Client: How does a nanobody grip a site where hydrophobic side chains lie among acidic and basic ones? My target is a stress-response A/B barrel domain-containing protein from the Bacteroidota/Chlorobiota group.

Target sequence: MLKHIVMFKLKEDYQGKDKSSLAKEIKEALEKLPSLIPQIKHYEVGINQLDDPRAYDIVLVSAFENKDELEIYRNHSAHKKTLEFILERALDAKVVDYFI

Starting nanobody: EVQLQASGGGLVQAGGSLRLSCAASGRTSGIFATAWFRQAPGKEREFVTAIIRIGGDTSYTDSVKGRFTISRDNAKNTVYLEMNSLKPEDTAVYYCATSTVEIGSGPDRESEYDYWGQGTQVTVSS

Computed backbone of the complex, before any changes:
């Protein structure tokens, strides 16, 4: 199993929506992907709840069978649309990928 | 679709400087990363540098660290490569390339990049 964990830092506002609203929109968009992309073995989206100057705003915790299945996910049209949506609203992203 | 136009190449003496530009057009909102690769005559194409669009994280091949700087102007959808202290070994065609998915195997792998510009020639005379 390959764990794919991504944290995003979001803009303070975008098109009149505040950061809390942006996080909810991104969570909803991401949560549609498991029904569309069979390679996803685990998929959890969390919104940061604690006040810390080091904190990012939203996390994806996901799992795939292997690197090839992650690559299929990355290139899936639904994922590409969701990534574009996130990139319009995000300031930064960090990733950790590891095998279990 | 993304179209890339690389420009700014030319002839320069060793120790000189050039600035390359990679202008993106089309569906640029999906761009995740932009990289420069180069190909010298008779050699395989090699990675030079990359920049991640959000956050601005950069990567450089060792031979250009401290001499080359990649940057991005988000308003113009343009990535720049400032090349200083140029050496004859830097002579190559320089290609820019973009990824529309997140980088998976490393920014130095050509397979990470979906769209490629036609390249611009850099010639460094001794």

Consultant: It has to cover nonpolar surface while accommodating the charges, across helices and a strand edge. All structures and binding effects here are computed estimates, untested by experiment. Numbering runs sequentially along each chain, without an antibody scheme.

Client: Take the binder's V101D, in CDR3.

Consultant: It is predicted to weaken binding sharply. V101 rests against target R74 and K80, and with aspartate no reliable pose emerges. Despite their positive charges, those residues probably offer this position their hydrocarbon stems, which suit valine.

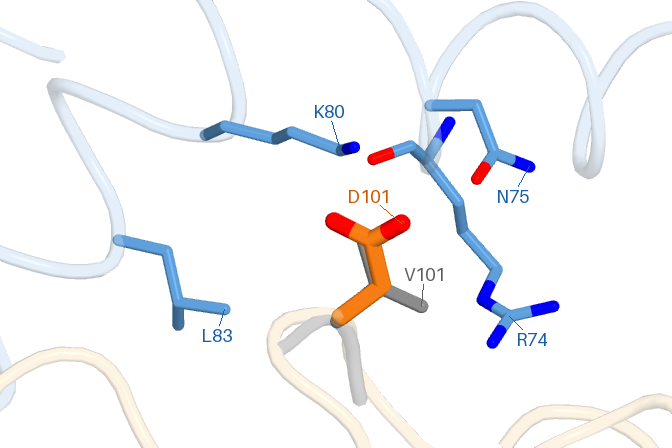
V101D overlaid on the earlier pose near R74 and K80, with the old side chain gray, the new one orange and target residues blue. Dashes in these pictures mark polar contacts in a single prediction; the discussion ignores those that don't recur across predictions.

Client: What about D57G in CDR2 with E102D in CDR3?

Consultant: The pair is computed to be unfavorable. D102 gains a salt bridge to target R74 but loses the backbone hydrogen bond there. G57 gives up the salt bridge to target K94, binder S29 leaves target E84, and binder G55 trades its backbone bond with target L91 for one to D92. Those losses may outweigh the gain.

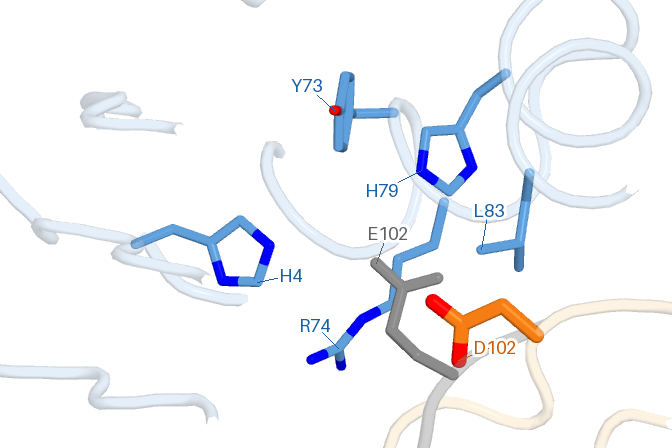
E102D beside target Y73, R74 and H79.

Client: And I31N, in CDR1?

Consultant: This is computed to be strongly unfavorable, leaving the complex uncertain. I31 only grazes target L87, so contacts don't explain it; perhaps isoleucine supports the loop's shape.

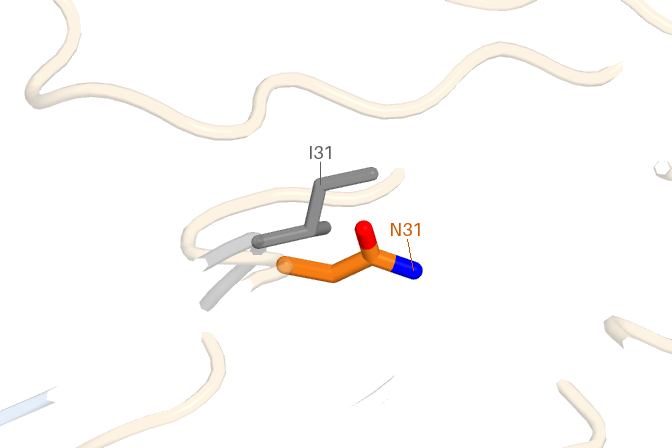
I31N, with no target residue close enough to draw.

Client: Suppose E102D comes with R53N, in CDR2.

Consultant: That is predicted to strengthen binding, and both mutations enter the running best. The shorter D102 adds a salt bridge to target R74 while keeping the packing and backbone bond, a plausible source of the gain. N53 loses arginine's faint touch on target L87 and E88. Elsewhere, binder S105 loses its hydrogen bond to target K67, and binder E112 sits near the like-charged target E71.

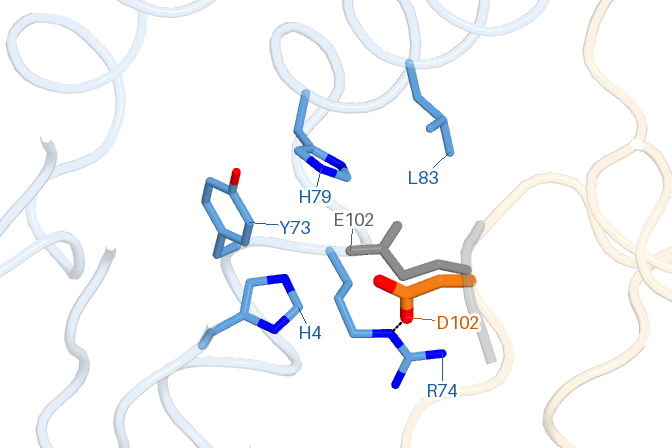
E102D among target H4, R74 and L83.

Client: How does F32W in CDR1 fare with D57T?

Consultant: Predicted binding weakens. Phenylalanine contacts target L87, and tryptophan extends this to L83, A93 and V95. However, T57 cannot form the salt bridge to target K94, and binder D102 stops packing against target R74, though it hydrogen-bonds to H4. Broader hydrophobic contact apparently fails to compensate.

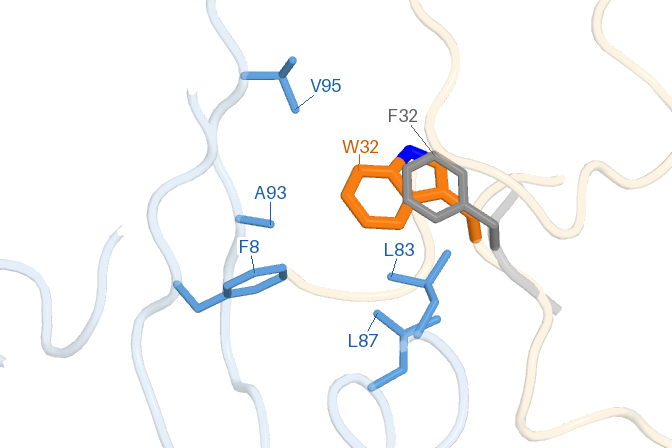
F32W near target L83, L87, A93 and V95.

Client: What of I54Y with G55R, both in CDR2?

Consultant: They are computed to be highly unfavorable. I54 nestles against target L87, A90, D92 and A93, while G55 bonds backbone to backbone with L91. The variant has no credible pose, and either larger side chain could crowd that strand edge.

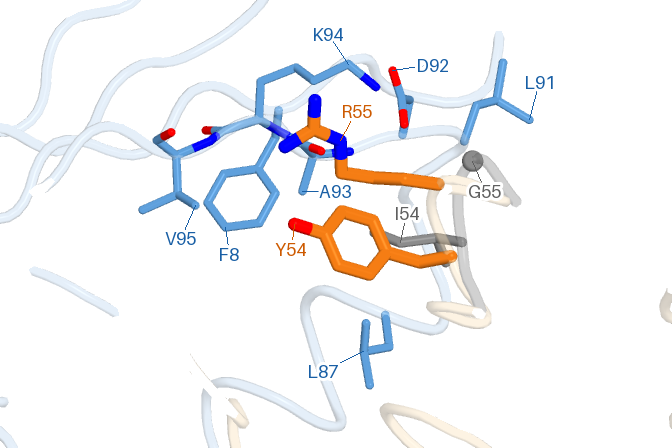
I54Y and G55R overlaid on the earlier pose near target L87, L91, D92 and A93.

Client: And I54V alone?

Consultant: It too is predicted to weaken binding greatly, with no dependable placement. Valine is just one carbon smaller, which suggests that this position must reach well into the patch between target L87 and A93.

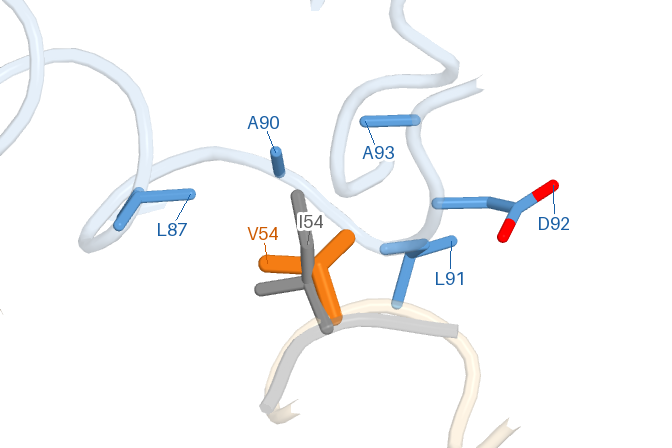
I54V facing target L87, A90 and A93.

Client: What happens with I54L plus E112S, in CDR3?

Consultant: This variant is computed to be favorable and becomes the running best. Leucine keeps isoleucine's contacts and adds target L91, perhaps because it branches farther from the backbone. S112 gives up a salt bridge to target R74 but removes a negative charge near E71. Either mutation could be responsible.

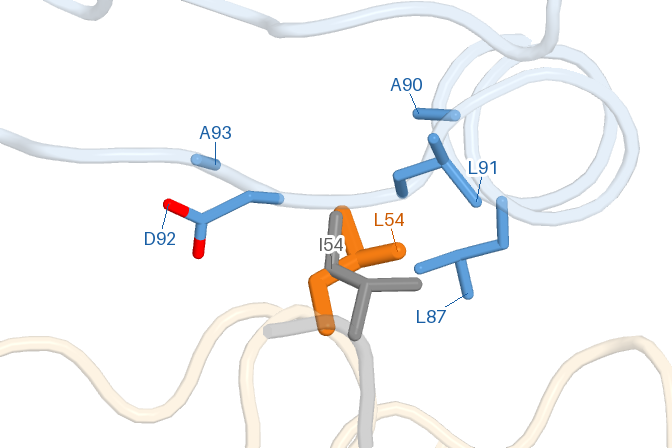
I54L beside target L87, A90, L91, D92 and A93.

Client: Consider G55H with I103V, in CDR3.

Consultant: A large weakening of binding is predicted, and the pose becomes doubtful. I103 has no stable target contact, so suspicion falls on histidine disturbing G55's backbone bond to target L91, though I103V could affect its own loop.

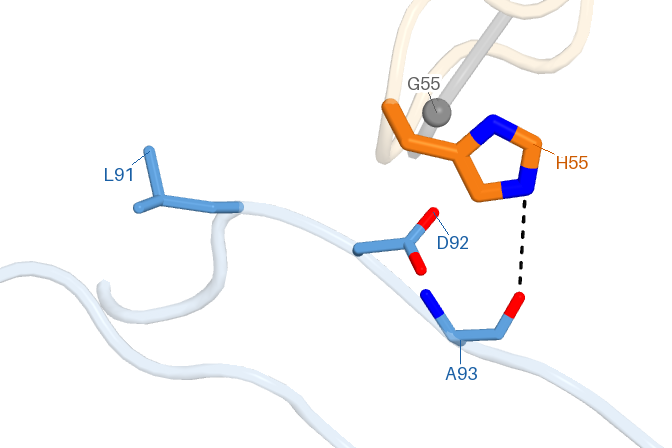
G55H beside target L91, D92 and A93.

Client: What about F32S with G55R?

Consultant: These are computed to be very unfavorable, yielding no convincing complex. In the running best, F32 lies against target L83. Serine removes that ring, while arginine adds bulk where the backbone meets target L91, so both are plausible causes.

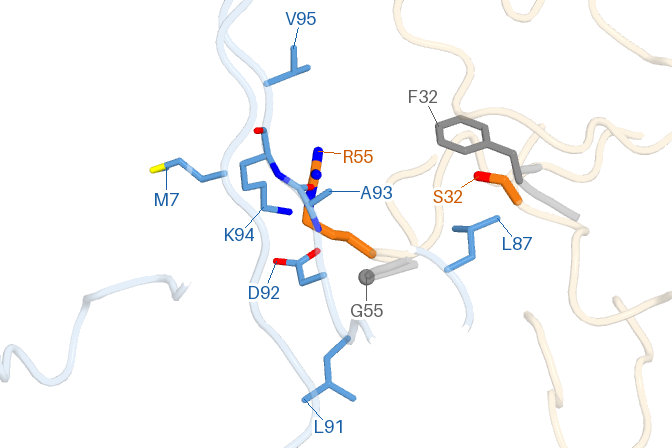
F32S and G55R overlaid on the earlier pose near target L87, L91 and D92.

Client: And R27H in CDR1, with G55L?

Consultant: Predicted binding weakens steeply, and the nanobody finds no settled position. Histidine, shorter and mostly neutral, is a poor substitute in R27's salt bridge to target E84. Leucine may also obstruct the close approach that G55 makes to target L91.

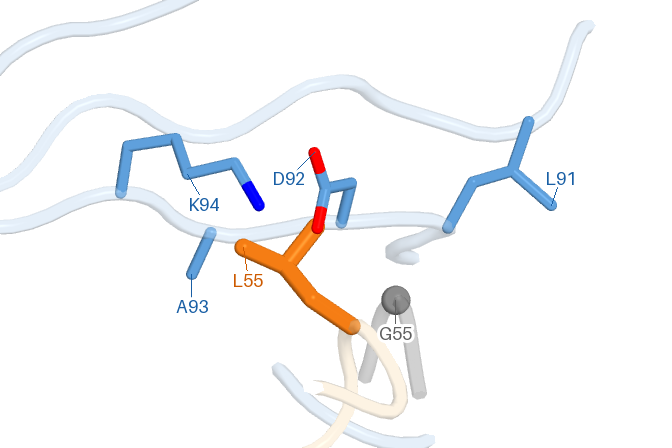
G55L overlaid on the earlier pose near target L91 to K94.

Client: What does reverting with N53R do?

Consultant: It is predicted to strengthen binding and joins the running best. Where asparagine has no lasting contact, arginine packs against target L87, presumably through its long stem, and binder F32 regains L87 too. This hints that E102D drove the earlier paired gain, although the background has since changed.

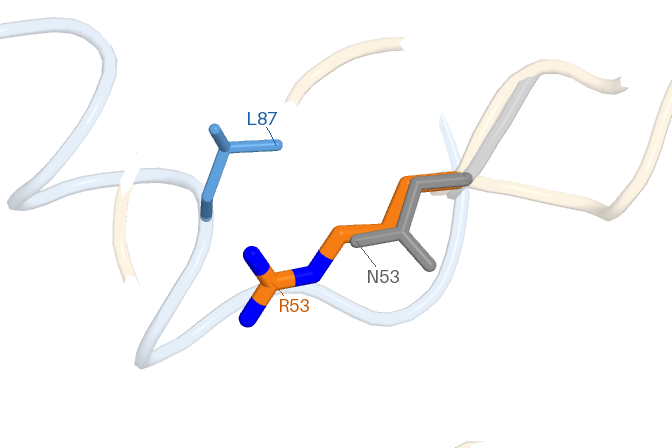
N53R beside target L87.

Client: How about G30S in CDR1 with S112K?

Consultant: The combination is computed to be favorable, so both are carried forward. G30 only brushes target E84 and L87, whereas serine sits against E84. K112 forms a salt bridge to target E71, where serine had no steady partner and the original glutamate faced a like charge. Their contributions cannot be separated.

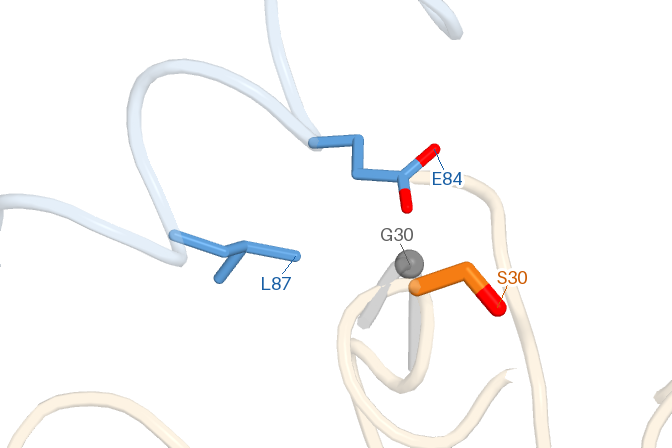
G30S near target E84 and L87.

Client: Take F32E with R109S, in CDR3.

Consultant: They are predicted to weaken binding severely, with no trustworthy pose. Glutamate puts a charge where F32 covers target L83 and L87, probably a costly exchange. R109 has no persistent target contact, but an indirect role remains possible.

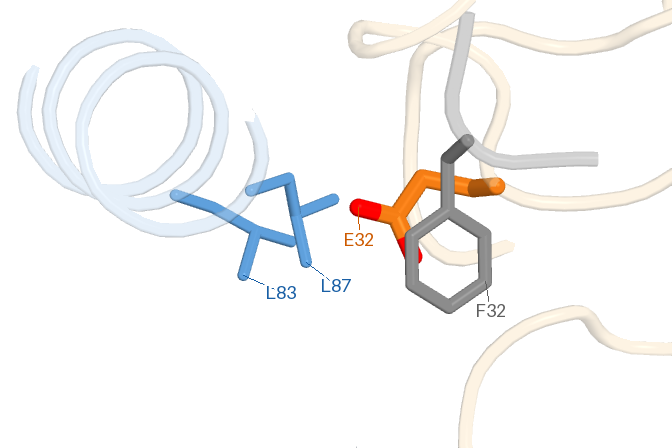
F32E facing target L83 and L87.

Client: And S30E with G55S?

Consultant: This pairing is computed to be strongly unfavorable, and its docking is unresolved. Replacing S30 with glutamate could repel its neighbor, target E84. Even serine might upset G55's backbone bond to target L91, since glycine adopts conformations that other residues resist.

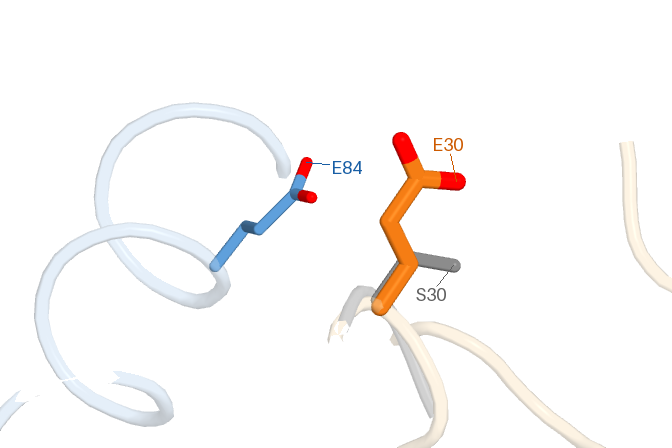
S30E overlaid on the earlier pose beside target E84.

Client: What about R53K with D102E?

Consultant: Together they are predicted to weaken binding. Both charges are conserved, and E102 keeps the packing and salt bridge with target R74. Lysine, however, loses R53's contact with target L87, suggesting that arginine's shape matters beyond its charge.

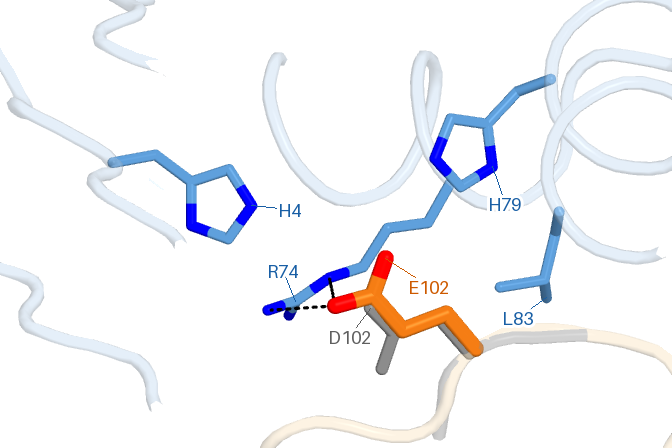
D102E near target H4, R74, H79 and L83.

Client: And L54K with G104T, in CDR3?

Consultant: The variant is computed to be markedly unfavorable and gives no well-defined complex. Lysine brings charge into L54's largely nonpolar seat around target L87, A90 and A93. G104 scarcely meets target R74, but threonine could constrain the loop.

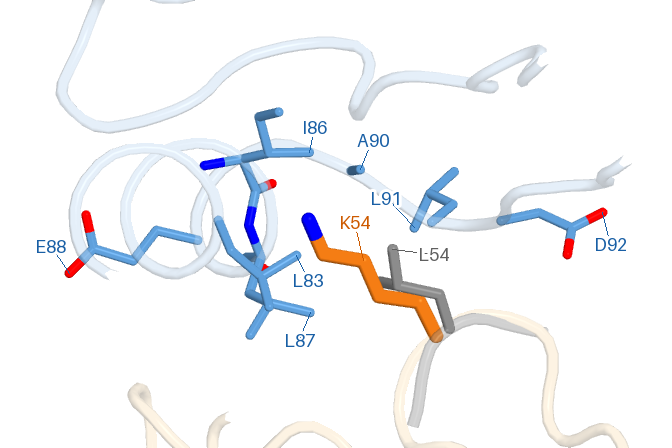
L54K overlaid on the earlier pose near target L87, A90 and L91.

Client: Which design comes out best overall?

Consultant: The one carrying G30S, I54L, E102D and E112K, with R53 restored. It is predicted to bind much more strongly than the start, with a confidently modeled interface.

Final nanobody: EVQLQASGGGLVQAGGSLRLSCAASGRTSSIFATAWFRQAPGKEREFVTAIIRLGGDTSYTDSVKGRFTISRDNAKNTVYLEMNSLKPEDTAVYYCATSTVDIGSGPDRESKYDYWGQGTQVTVSS

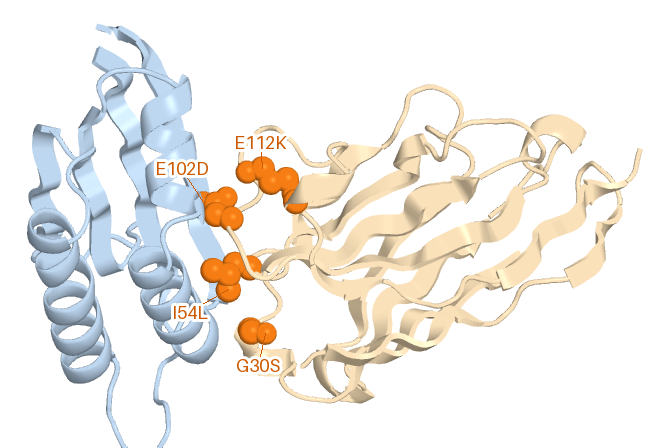
The final complex, with the target pale blue, the binder pale orange and side chains that differ from the start as orange spheres.

Client: So what does this target want from a binder?

Consultant: The predictions favor hydrophobic cover for target L83, L87 and the adjoining strand edge, supplied by binder F32, L54 and the stem of R53. They favor glycine at binder position 55, bonded to target L91: every replacement fares badly, although each comes with another mutation. Binder V101 suits target K80, and I31 seems to matter despite little contact.

Around that center, they favor complementary charges: binder R27 with target E84, D57 with K94, D102 with R74 and K112 with E71. Small polar binder residues complete the rim, S29 and S30 at target E84 and T100 at K80.

They argue against aspartate at binder position 101, asparagine at 31 and valine at 54. Less certainly, because the mutations come in pairs, they discourage charge at 32 or 54, an acid at 30 and losing the acid at 57.